The target, a histidine-containing phosphotransfer (HPt) domain protein from Lachnospiraceae: MSELLDKCKAYGADVTGAMERFMDDEELYEMCLEQFADDPGFAGLEKAVGEKQYKEAFEHAHALKGVAGNLGLTPLFEAVCELVEPLRAEDYSNIDAEYARIEEERERLNKLIGR

The starting binder, an antibody Fv with each chain numbered sequentially: VH: DVQLQESGPSLVKPSQTLSLTCSVTGDSISNDFWSWIRKFPGNRLEYMGYVDHYGWAVYNPSLKSRISITRDTSKNQYYLDLNSVTTEDTATYYCANDDFDYWGQGTLVTVSA VL: DIVLTQSPATLSVTPGNSVSLSCRASQSIRRLLHWYQQKSHESPRLLIKAASTLHSGIPSRFSGSGSGTDFTLSINSVETEDFGMYFCQQNLGQIKTFGGGTKLEIK

Predicted structure:
């Protein structure tokens, strides 16, 4: 448990903010991190971007933004914002690069939780 | 189009709780993040926090011991509670969506004995 | 905390001339910067989102540029309705921050 929170801090997570929201329940936090790593929104986002369904991509990315924010996963939250805002502006000129950053941060999340 | 409207008291006494309502029309509050922002005398803007589309709230650390942002999806409203106010909380309070393209008209709240 | 520093604090201009307003961030915010206009007794009005995307209904004399830490709002041929306060805001972090503002006033 404490090793996980140390890894989260080293990753750049806002552990203080997250623990306040989770009432210092480290086991619940770890469970929610594992559930988030398996969130179907990641696969939905990948599919929507690949099929150029950008309205659907926005909905998946916007939902992922909320969860990443609640878990205090600052690097992933920021990567999601970098995609959400162009999608909202209907500026699709760099979507593949913006999506790729989210996949990089998803892989870091998987490593964080021992996958 | 989305419309936001702040409502609540314009005068609050020191040490009391400032409570405001933002009424949203034209979209469900379940579909977006919803923010509270205030503007102090002297034109300084301060972001207070948001409630997300799952109902989770995140607060500016400068306010976190005093602030609560909640929502009621059945009324399509979200709320600001700011506890233990002082005269330094006198400001115009705005509600806004995540895109910041829709703002309420603002409500001036004066904290005075 | 991401600090945004706007300059100048006040900018005096004769209508018809062009101006540029600066916003600098304490760390990279990539392109996630918004610009607002606020006139007396009005709500902030979104002008530019994501550094350079003109918001719907905003006159084309407004434009934005920059990325990373250095951003500019430009107004070509200032009109009398353009006088007021201008704010930048970062939209990268969970807790947004605003610049201190630039007052655009008639010379």
């Amino acid at each position: 448990m404490s090793e996980l929170l140390d890894k989260c801090k080293a990753y750049g997570a806002d552990v203080t903010g997250a623990m306040e929201r989770f009432m210092d329940d480290e086991e619940l936090y770890e469970m929610c991190l594992e559930q988030f790593a398996d969130d179907p929104g990641f696969a939905g986002l990948e599919k929507a971007v690949g099929e150029k369904q950008y309205k659907e991509a926005f909905e998946h990315a916007h939902a992922l933004k909320g969860v990443a924010g609640n878990l205090g996963l600052t690097p992933l939250f920021e990567a999601v914002c970098e995609l959400v805002e162009p999608l909202r502006a209907e500026d699709y000129s760099n979507i593949d690069a913006e999506y790729a950053r989210i996949e990089e941060e998803r892989e870091r999340l998987n490593k964080l939780i021992g996958r | 189009d989305v419309q936001l409207q702040e409502s609540g008291p314009s005068l609050v006494k020191p040490s009391q709780t400032l409570s405001l309502t933002c009424s949203v029309t034209g979209d469900s509050i379940s579909n977006d993040f919803w923010s509270w922002i205030r503007k102090f005398p002297g034109n300084r803007l301060e972001y207070m926090g948001y409630v997300d589309h799952y109902g989770w709230a995140v607060y500016n650390p400068s306010l976190k011991s005093r602030i609560s942002i909640t929502r009621d999806t059945s009324k399509n409203q979200y709320y600001l509670d700011l506890n233990s106010v002082t005269t330094e909380d006198t400001a115009t309070y705005y509600c806004a969506n995540d895109d910041f393209d829709y703002w309420g008209q603002g409500t001036l709240v004066t904290v005075s004995a | 905390d991401i600090v945004l520093t706007q300059s100048p604090a006040t900018l005096s201009v004769t209508p018809g001339n062009s101006v540029s307003l600066s916003c600098r961030a304490s760390q990279s915010i990539r392109r996630l910067l918004h610009w607002y206009q606020q006139k007396s007794h009005e709500s902030p009005r979104l002008l530019i989102k994501a550094a350079s995307t003109l918001h719907s209904g905003i006159p084309s004399r407004f434009s934005g540029s920059g990325s990373g830490t250095d951003f500019t709002l430009s107004i070509n041929s200032v009109e009398t309705e353009d006088f007021g306060m201008y704010f930048c805001q970062q939209n990268l972090g969970q807790i947004k921050t605003f610049g201190g503002g630039t007052k655009l006033e008639i010379k």

The site is mostly helical. The heavy chain faces target His62, Lys65, Gly66, Asn70 and Arg88, reaching out to Glu20 and Arg21. The light chain covers target Gly69, Phe77 and an acidic stretch bearing Glu78, Glu82 and Glu85. Every structure here, and every gain, loss or tie, is a computational estimate rather than a measurement. Each mutant is compared with the baseline, the best design so far.

## Heavy 52 and 98

Suppose heavy Asp52 to Leu and heavy Asp98 to Tyr are introduced. What happens to binding? It is predicted to weaken sharply.

No reliable pose emerges. Asp52 only grazes target Gly66, but Asp98, in CDR-H3, hydrogen-bonds to target His62 and forms salt bridges with Lys65 and Arg88. Losing that charge is a plausible cause, though the pair cannot establish it.

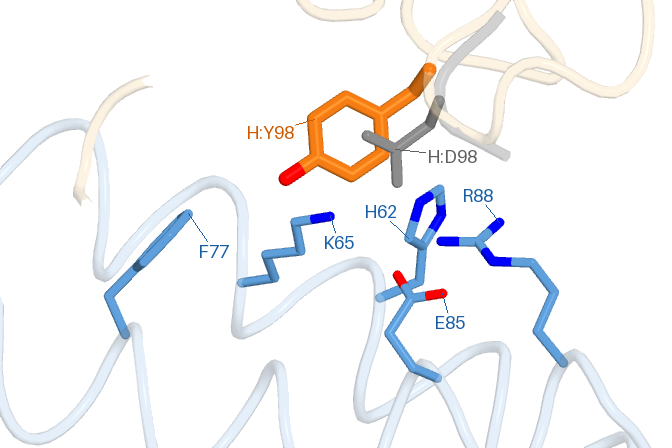
Heavy Asp98 to Tyr, overlaid on the earlier pose near target His62, Lys65 and Arg88, with the old side chain gray, the new orange and target residues blue. Throughout, dashed lines are the polar contacts of just the one model drawn; the text follows the consensus of the predictions, so the two can differ.

## Heavy 56 and 99

True or false: heavy Trp56 to His with heavy Asp99 to Tyr changes binding very little. True, as modelled.

His56 rests on target Asn70, as tryptophan does. Tyr99 trades a salt bridge with target Arg88 for a backbone hydrogen bond and packing against Phe58. Gains and losses may cancel, and the baseline stays.

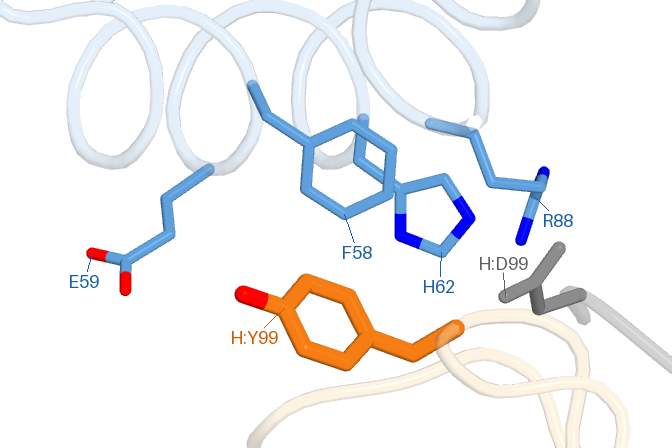
Heavy Asp99 to Tyr near target Phe58 and Arg88, with the old binder overlaid on the new pose.

## Heavy 56 and light 94

Is heavy Trp56 to Tyr with light Gln94 to Thr an upgrade? No, it is a large predicted downgrade.

The mutant has no dependable pose. Gln94, in CDR-L3, hydrogen-bonds to the backbone of target Gly69 and lies against Phe77. Threonine may be too short for this, but replacing Trp56 could also matter.

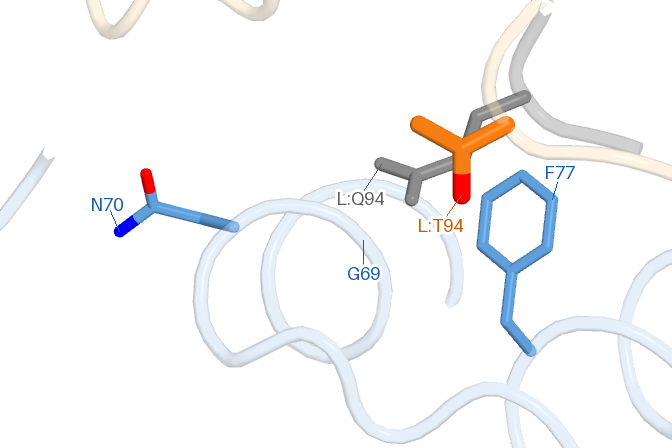
Light Gln94 to Thr beside target Gly69, Asn70 and Phe77.

## Heavy 56 and light 92

Suppose we make heavy Trp56 to Thr and light Leu92 to Val. How does binding respond? It is expected to fall steeply.

Both side chains shrink, possibly losing their packing on target Asn70 and Glu78, respectively. With no trustworthy pose, that remains an inference.

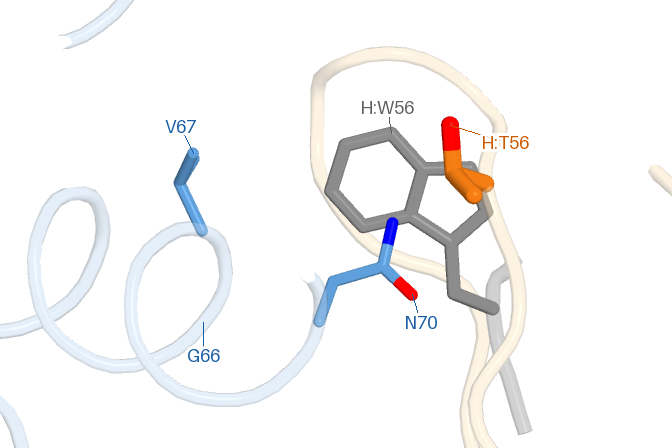
Heavy Trp56 to Thr beside target Gly66, Val67 and Asn70.

## Heavy 33 and light 94

True or false: heavy Phe33 to Tyr with light Gln94 to Phe barely affects binding. False; predicted binding deteriorates greatly.

The pose is again uncertain. Phe33, in CDR-H1, nestles against target His62, Lys65 and Gly66, where an added hydroxyl may not fit. Phenylalanine at light 94 cannot supply glutamine's hydrogen bond. Either could be responsible.

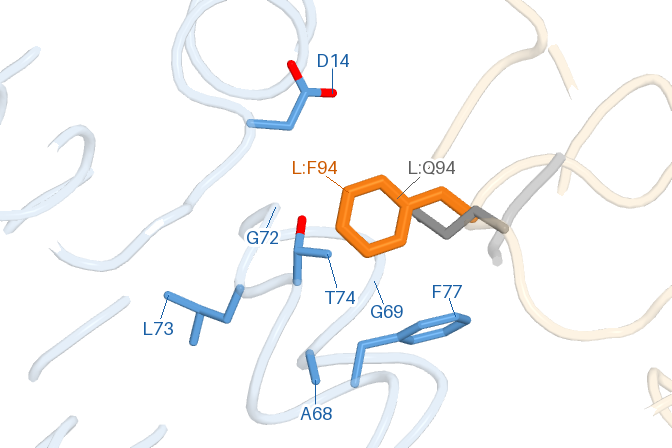
Light Gln94 to Phe near target Gly69, Thr74 and Phe77.

## Heavy 54 and light 30

Is heavy Tyr54 to Lys with light Arg30 to Lys an upgrade? Yes, a predicted upgrade, and it becomes the baseline.

Heavy 54 only brushes target Val67, before and after. Light Lys30 keeps arginine's salt bridge to target Glu82 and remains near the like-charged Arg101. Heavy Lys64 even loses its bridge to target Glu20, so the contacts do not explain the gain.

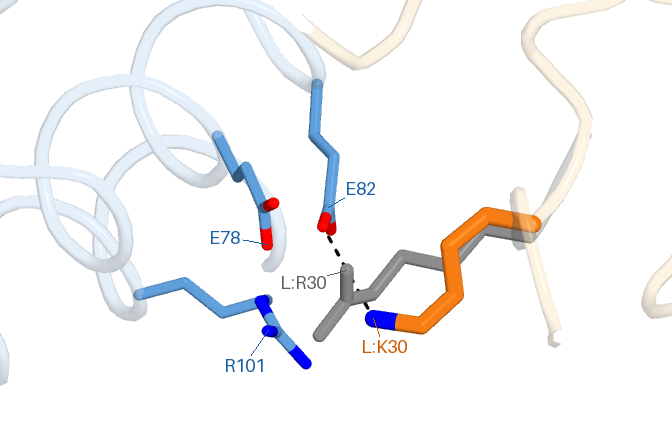
Light Arg30 to Lys near target Glu78, Glu82 and Arg101.

## Heavy 50 and 98

Suppose heavy Tyr50 to Gln accompanies heavy Asp98 to Tyr. What follows? Computed binding weakens drastically.

No convincing pose is found. Tyr50 scarcely reaches target Gly69 and Phe77, so suspicion again falls on Asp98 and its salt bridges.

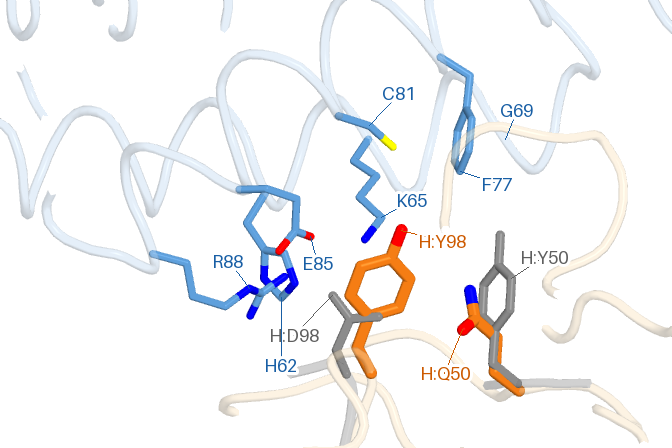
Heavy Asp98 to Tyr and Tyr50 to Gln, overlaid on the earlier pose near target His62, Lys65, Phe77 and Arg88.

## Heavy 53 and light 93

True or false: heavy His53 to Leu with light Gly93 to Ser leaves binding much the same. False; modelled binding improves, and both replacements are kept.

In CDR-H2, His53 touches target Ala63, whereas leucine covers both Ala63 and His62. Light 93 stays marginal to target Phe77. Better nonpolar packing may help, but serine could also contribute by restraining its loop.

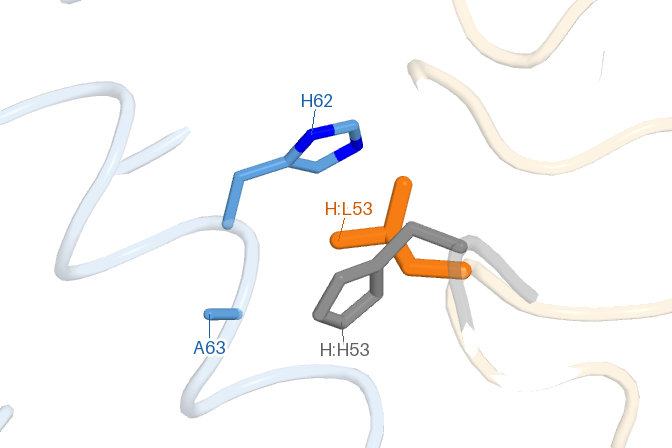
Heavy His53 to Leu against target His62 and Ala63.

## Heavy 50 and 53

Is heavy Tyr50 to Gln with heavy Leu53 to Lys an upgrade? No, the prediction is a downgrade.

Lys53 gains a salt bridge to target Glu59 and a hydrogen bond to His62, and other hydrogen bonds appear nearby. However, it leaves Ala63, Gln50 makes no lasting contact, and heavy Val58 slips off target Arg21. Perhaps the polar gains cannot repay the lost packing.

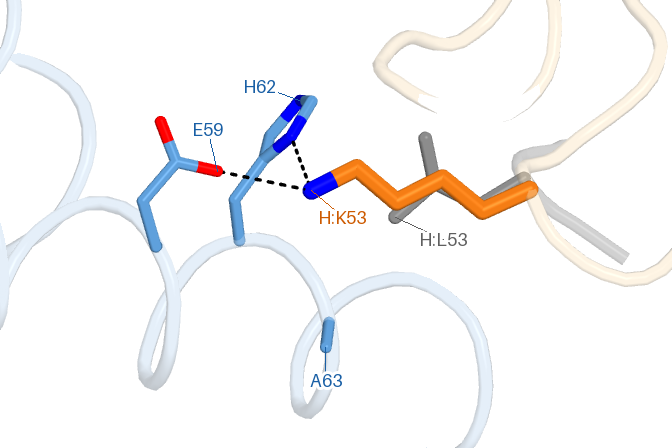
Heavy Leu53 to Lys near target Glu59, His62 and Ala63.

## Heavy 58 and light 91

Suppose we introduce heavy Val58 to Gln and light Asn91 to Ser. What happens? Binding is expected to improve, making this the baseline.

Gln58 keeps valine's packing on target Arg21 and adds hydrogen bonds to Arg21 and Asn70. Ser91 touches target Glu85 without asparagine's hydrogen bond, and heavy Leu53 loses target His62. An amide suits glutamine's polar neighbours, though the credit belongs to the pair.

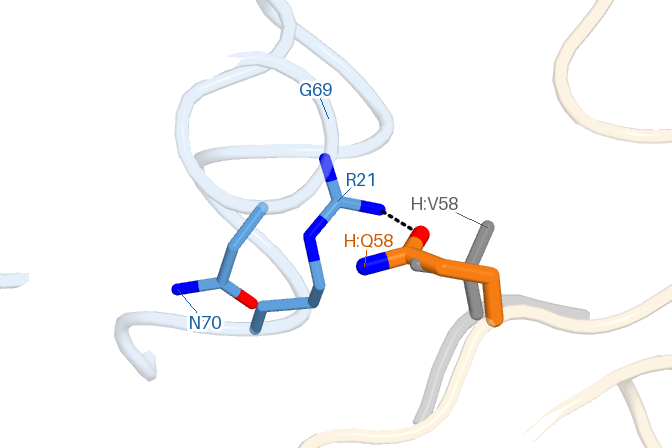
Heavy Val58 to Gln near target Arg21, Gly69 and Asn70.

## Heavy 58 and light 92

True or false: heavy Gln58 to Val with light Leu92 to Arg makes little difference. False; computed binding deteriorates severely.

Valine gives up the hydrogen bonds to target Arg21 and Asn70. Arg92 still packs on target Glu78 and adds salt bridges to Glu78 and Glu82. Exposed charge pairs compete with water and may be poor compensation, but the two effects cannot be separated.

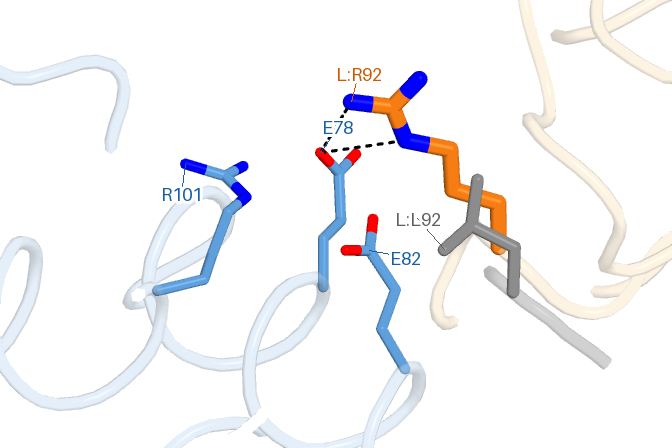
Light Leu92 to Arg near target Glu78, Glu82 and Arg101.

## Heavy 98

Is heavy Asp98 to Leu, alone, an upgrade? No, it is a major predicted downgrade.

No reliable pose remains, and now a single replacement is responsible. Leucine can neither hydrogen-bond to target His62 nor pair with Lys65 and Arg88, suggesting that this basic patch needs the carboxylate.

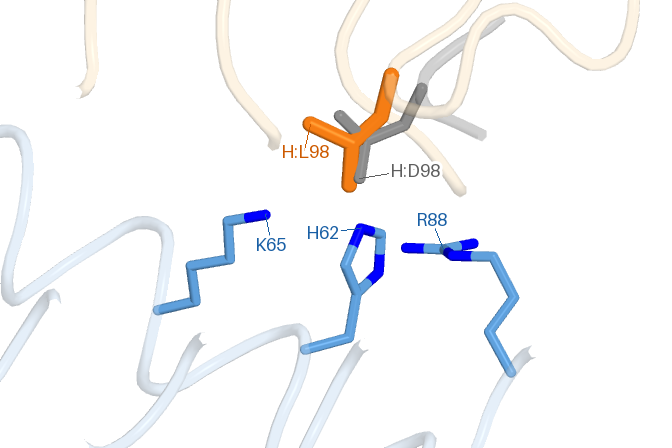
Heavy Asp98 to Leu among target His62, Lys65 and Arg88.

## Heavy 99

Suppose heavy Asp99 to Gly is introduced. What happens to binding? It is predicted to improve, and glycine joins the baseline.

By now Asp99 merely leans on target Arg88, without its original salt bridge, and glycine hardly touches it. Removing an unpaired charge, or freeing the CDR-H3 backbone, may explain the gain.

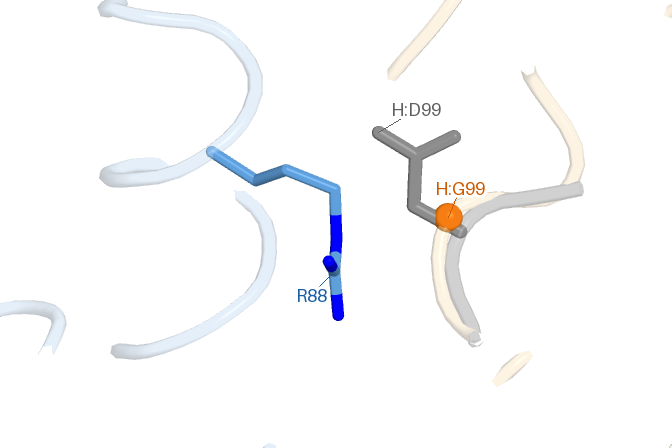
Heavy Asp99 to Gly beside target Arg88.

## Light 91 and 92

True or false: light Ser91 to Ile with light Leu92 to Phe changes binding very little. True, by prediction, so the baseline stands.

The larger side chains keep the same partners, target Glu85 and Glu78, respectively. This edge apparently accommodates extra nonpolar bulk without rewarding it.

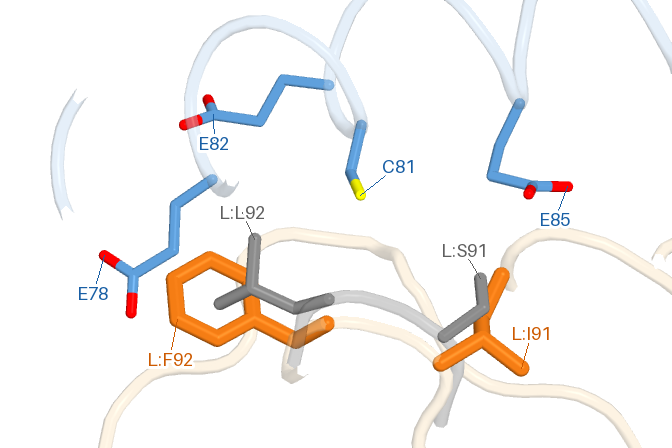
Light Ser91 to Ile and Leu92 to Phe along target Glu78, Cys81, Glu82 and Glu85.

## Heavy 99 again

Is heavy Gly99 to Gln an upgrade? No, it is a modelled downgrade.

Glutamine restores packing on target Arg88, so more contact is not enough. Since it is uncharged, the result suggests that glycine's smallness or flexibility matters, beyond simply removing an acid.

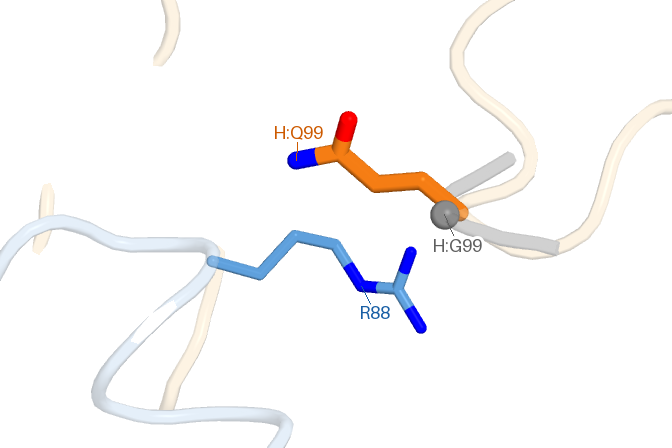
Heavy Gly99 to Gln beside target Arg88.

## Heavy 98 again

Suppose we make heavy Asp98 to Trp. How does binding fare? It is expected to weaken greatly.

Tryptophan packs on target Lys65 and hydrogen-bonds to Glu85, but forfeits the bond to His62 and the salt bridges to Lys65 and Arg88. Relieving aspartate's repulsion with Glu85 apparently cannot cover that loss.

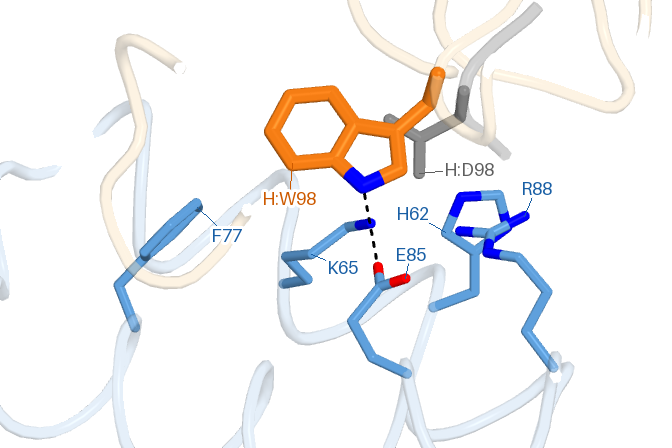
Heavy Asp98 to Trp among target His62, Lys65, Glu85 and Arg88.

## What the target wants

The best design carries heavy Leu53, Lys54, Gln58 and Gly99 with light Lys30, Ser91 and Ser93. It has a confidently modelled interface and is predicted to bind far better than the start.

Its sequence: VH: DVQLQESGPSLVKPSQTLSLTCSVTGDSISNDFWSWIRKFPGNRLEYMGYVDLKGWAQYNPSLKSRISITRDTSKNQYYLDLNSVTTEDTATYYCANDGFDYWGQGTLVTVSA VL: DIVLTQSPATLSVTPGNSVSLSCRASQSIKRLLHWYQQKSHESPRLLIKAASTLHSGIPSRFSGSGSGTDFTLSINSVETEDFGMYFCQQSLSQIKTFGGGTKLEIK

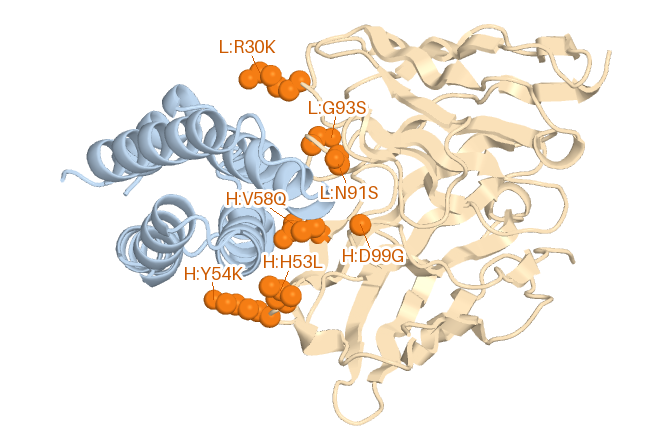
The whole final complex, with the target pale blue, the binder pale orange and side chains differing from the start as orange spheres.

Most clearly, the predictions favor aspartate at heavy 98, facing target His62, Lys65 and Arg88, with glycine at heavy 99. Paired replacements give weaker support for nonpolar leucine at heavy 53 against target Ala63, and glutamine at heavy 58 linking target Arg21 and Asn70.

They also favor retaining heavy Phe33 over target Gly66, a ring at heavy 56 against target Asn70, and light Gln94 at the backbone of target Gly69, although none is tested alone. Along the target's acidic stretch, the favored design pairs light Lys30 with Glu82 and lays uncharged light Leu32, Ser91 and Leu92 against the helix.

They argue against bulky, uncharged residues at heavy 98 and against trading established packing or hydrogen bonds for new salt bridges, as in the mutants carrying heavy Lys53 or light Arg92.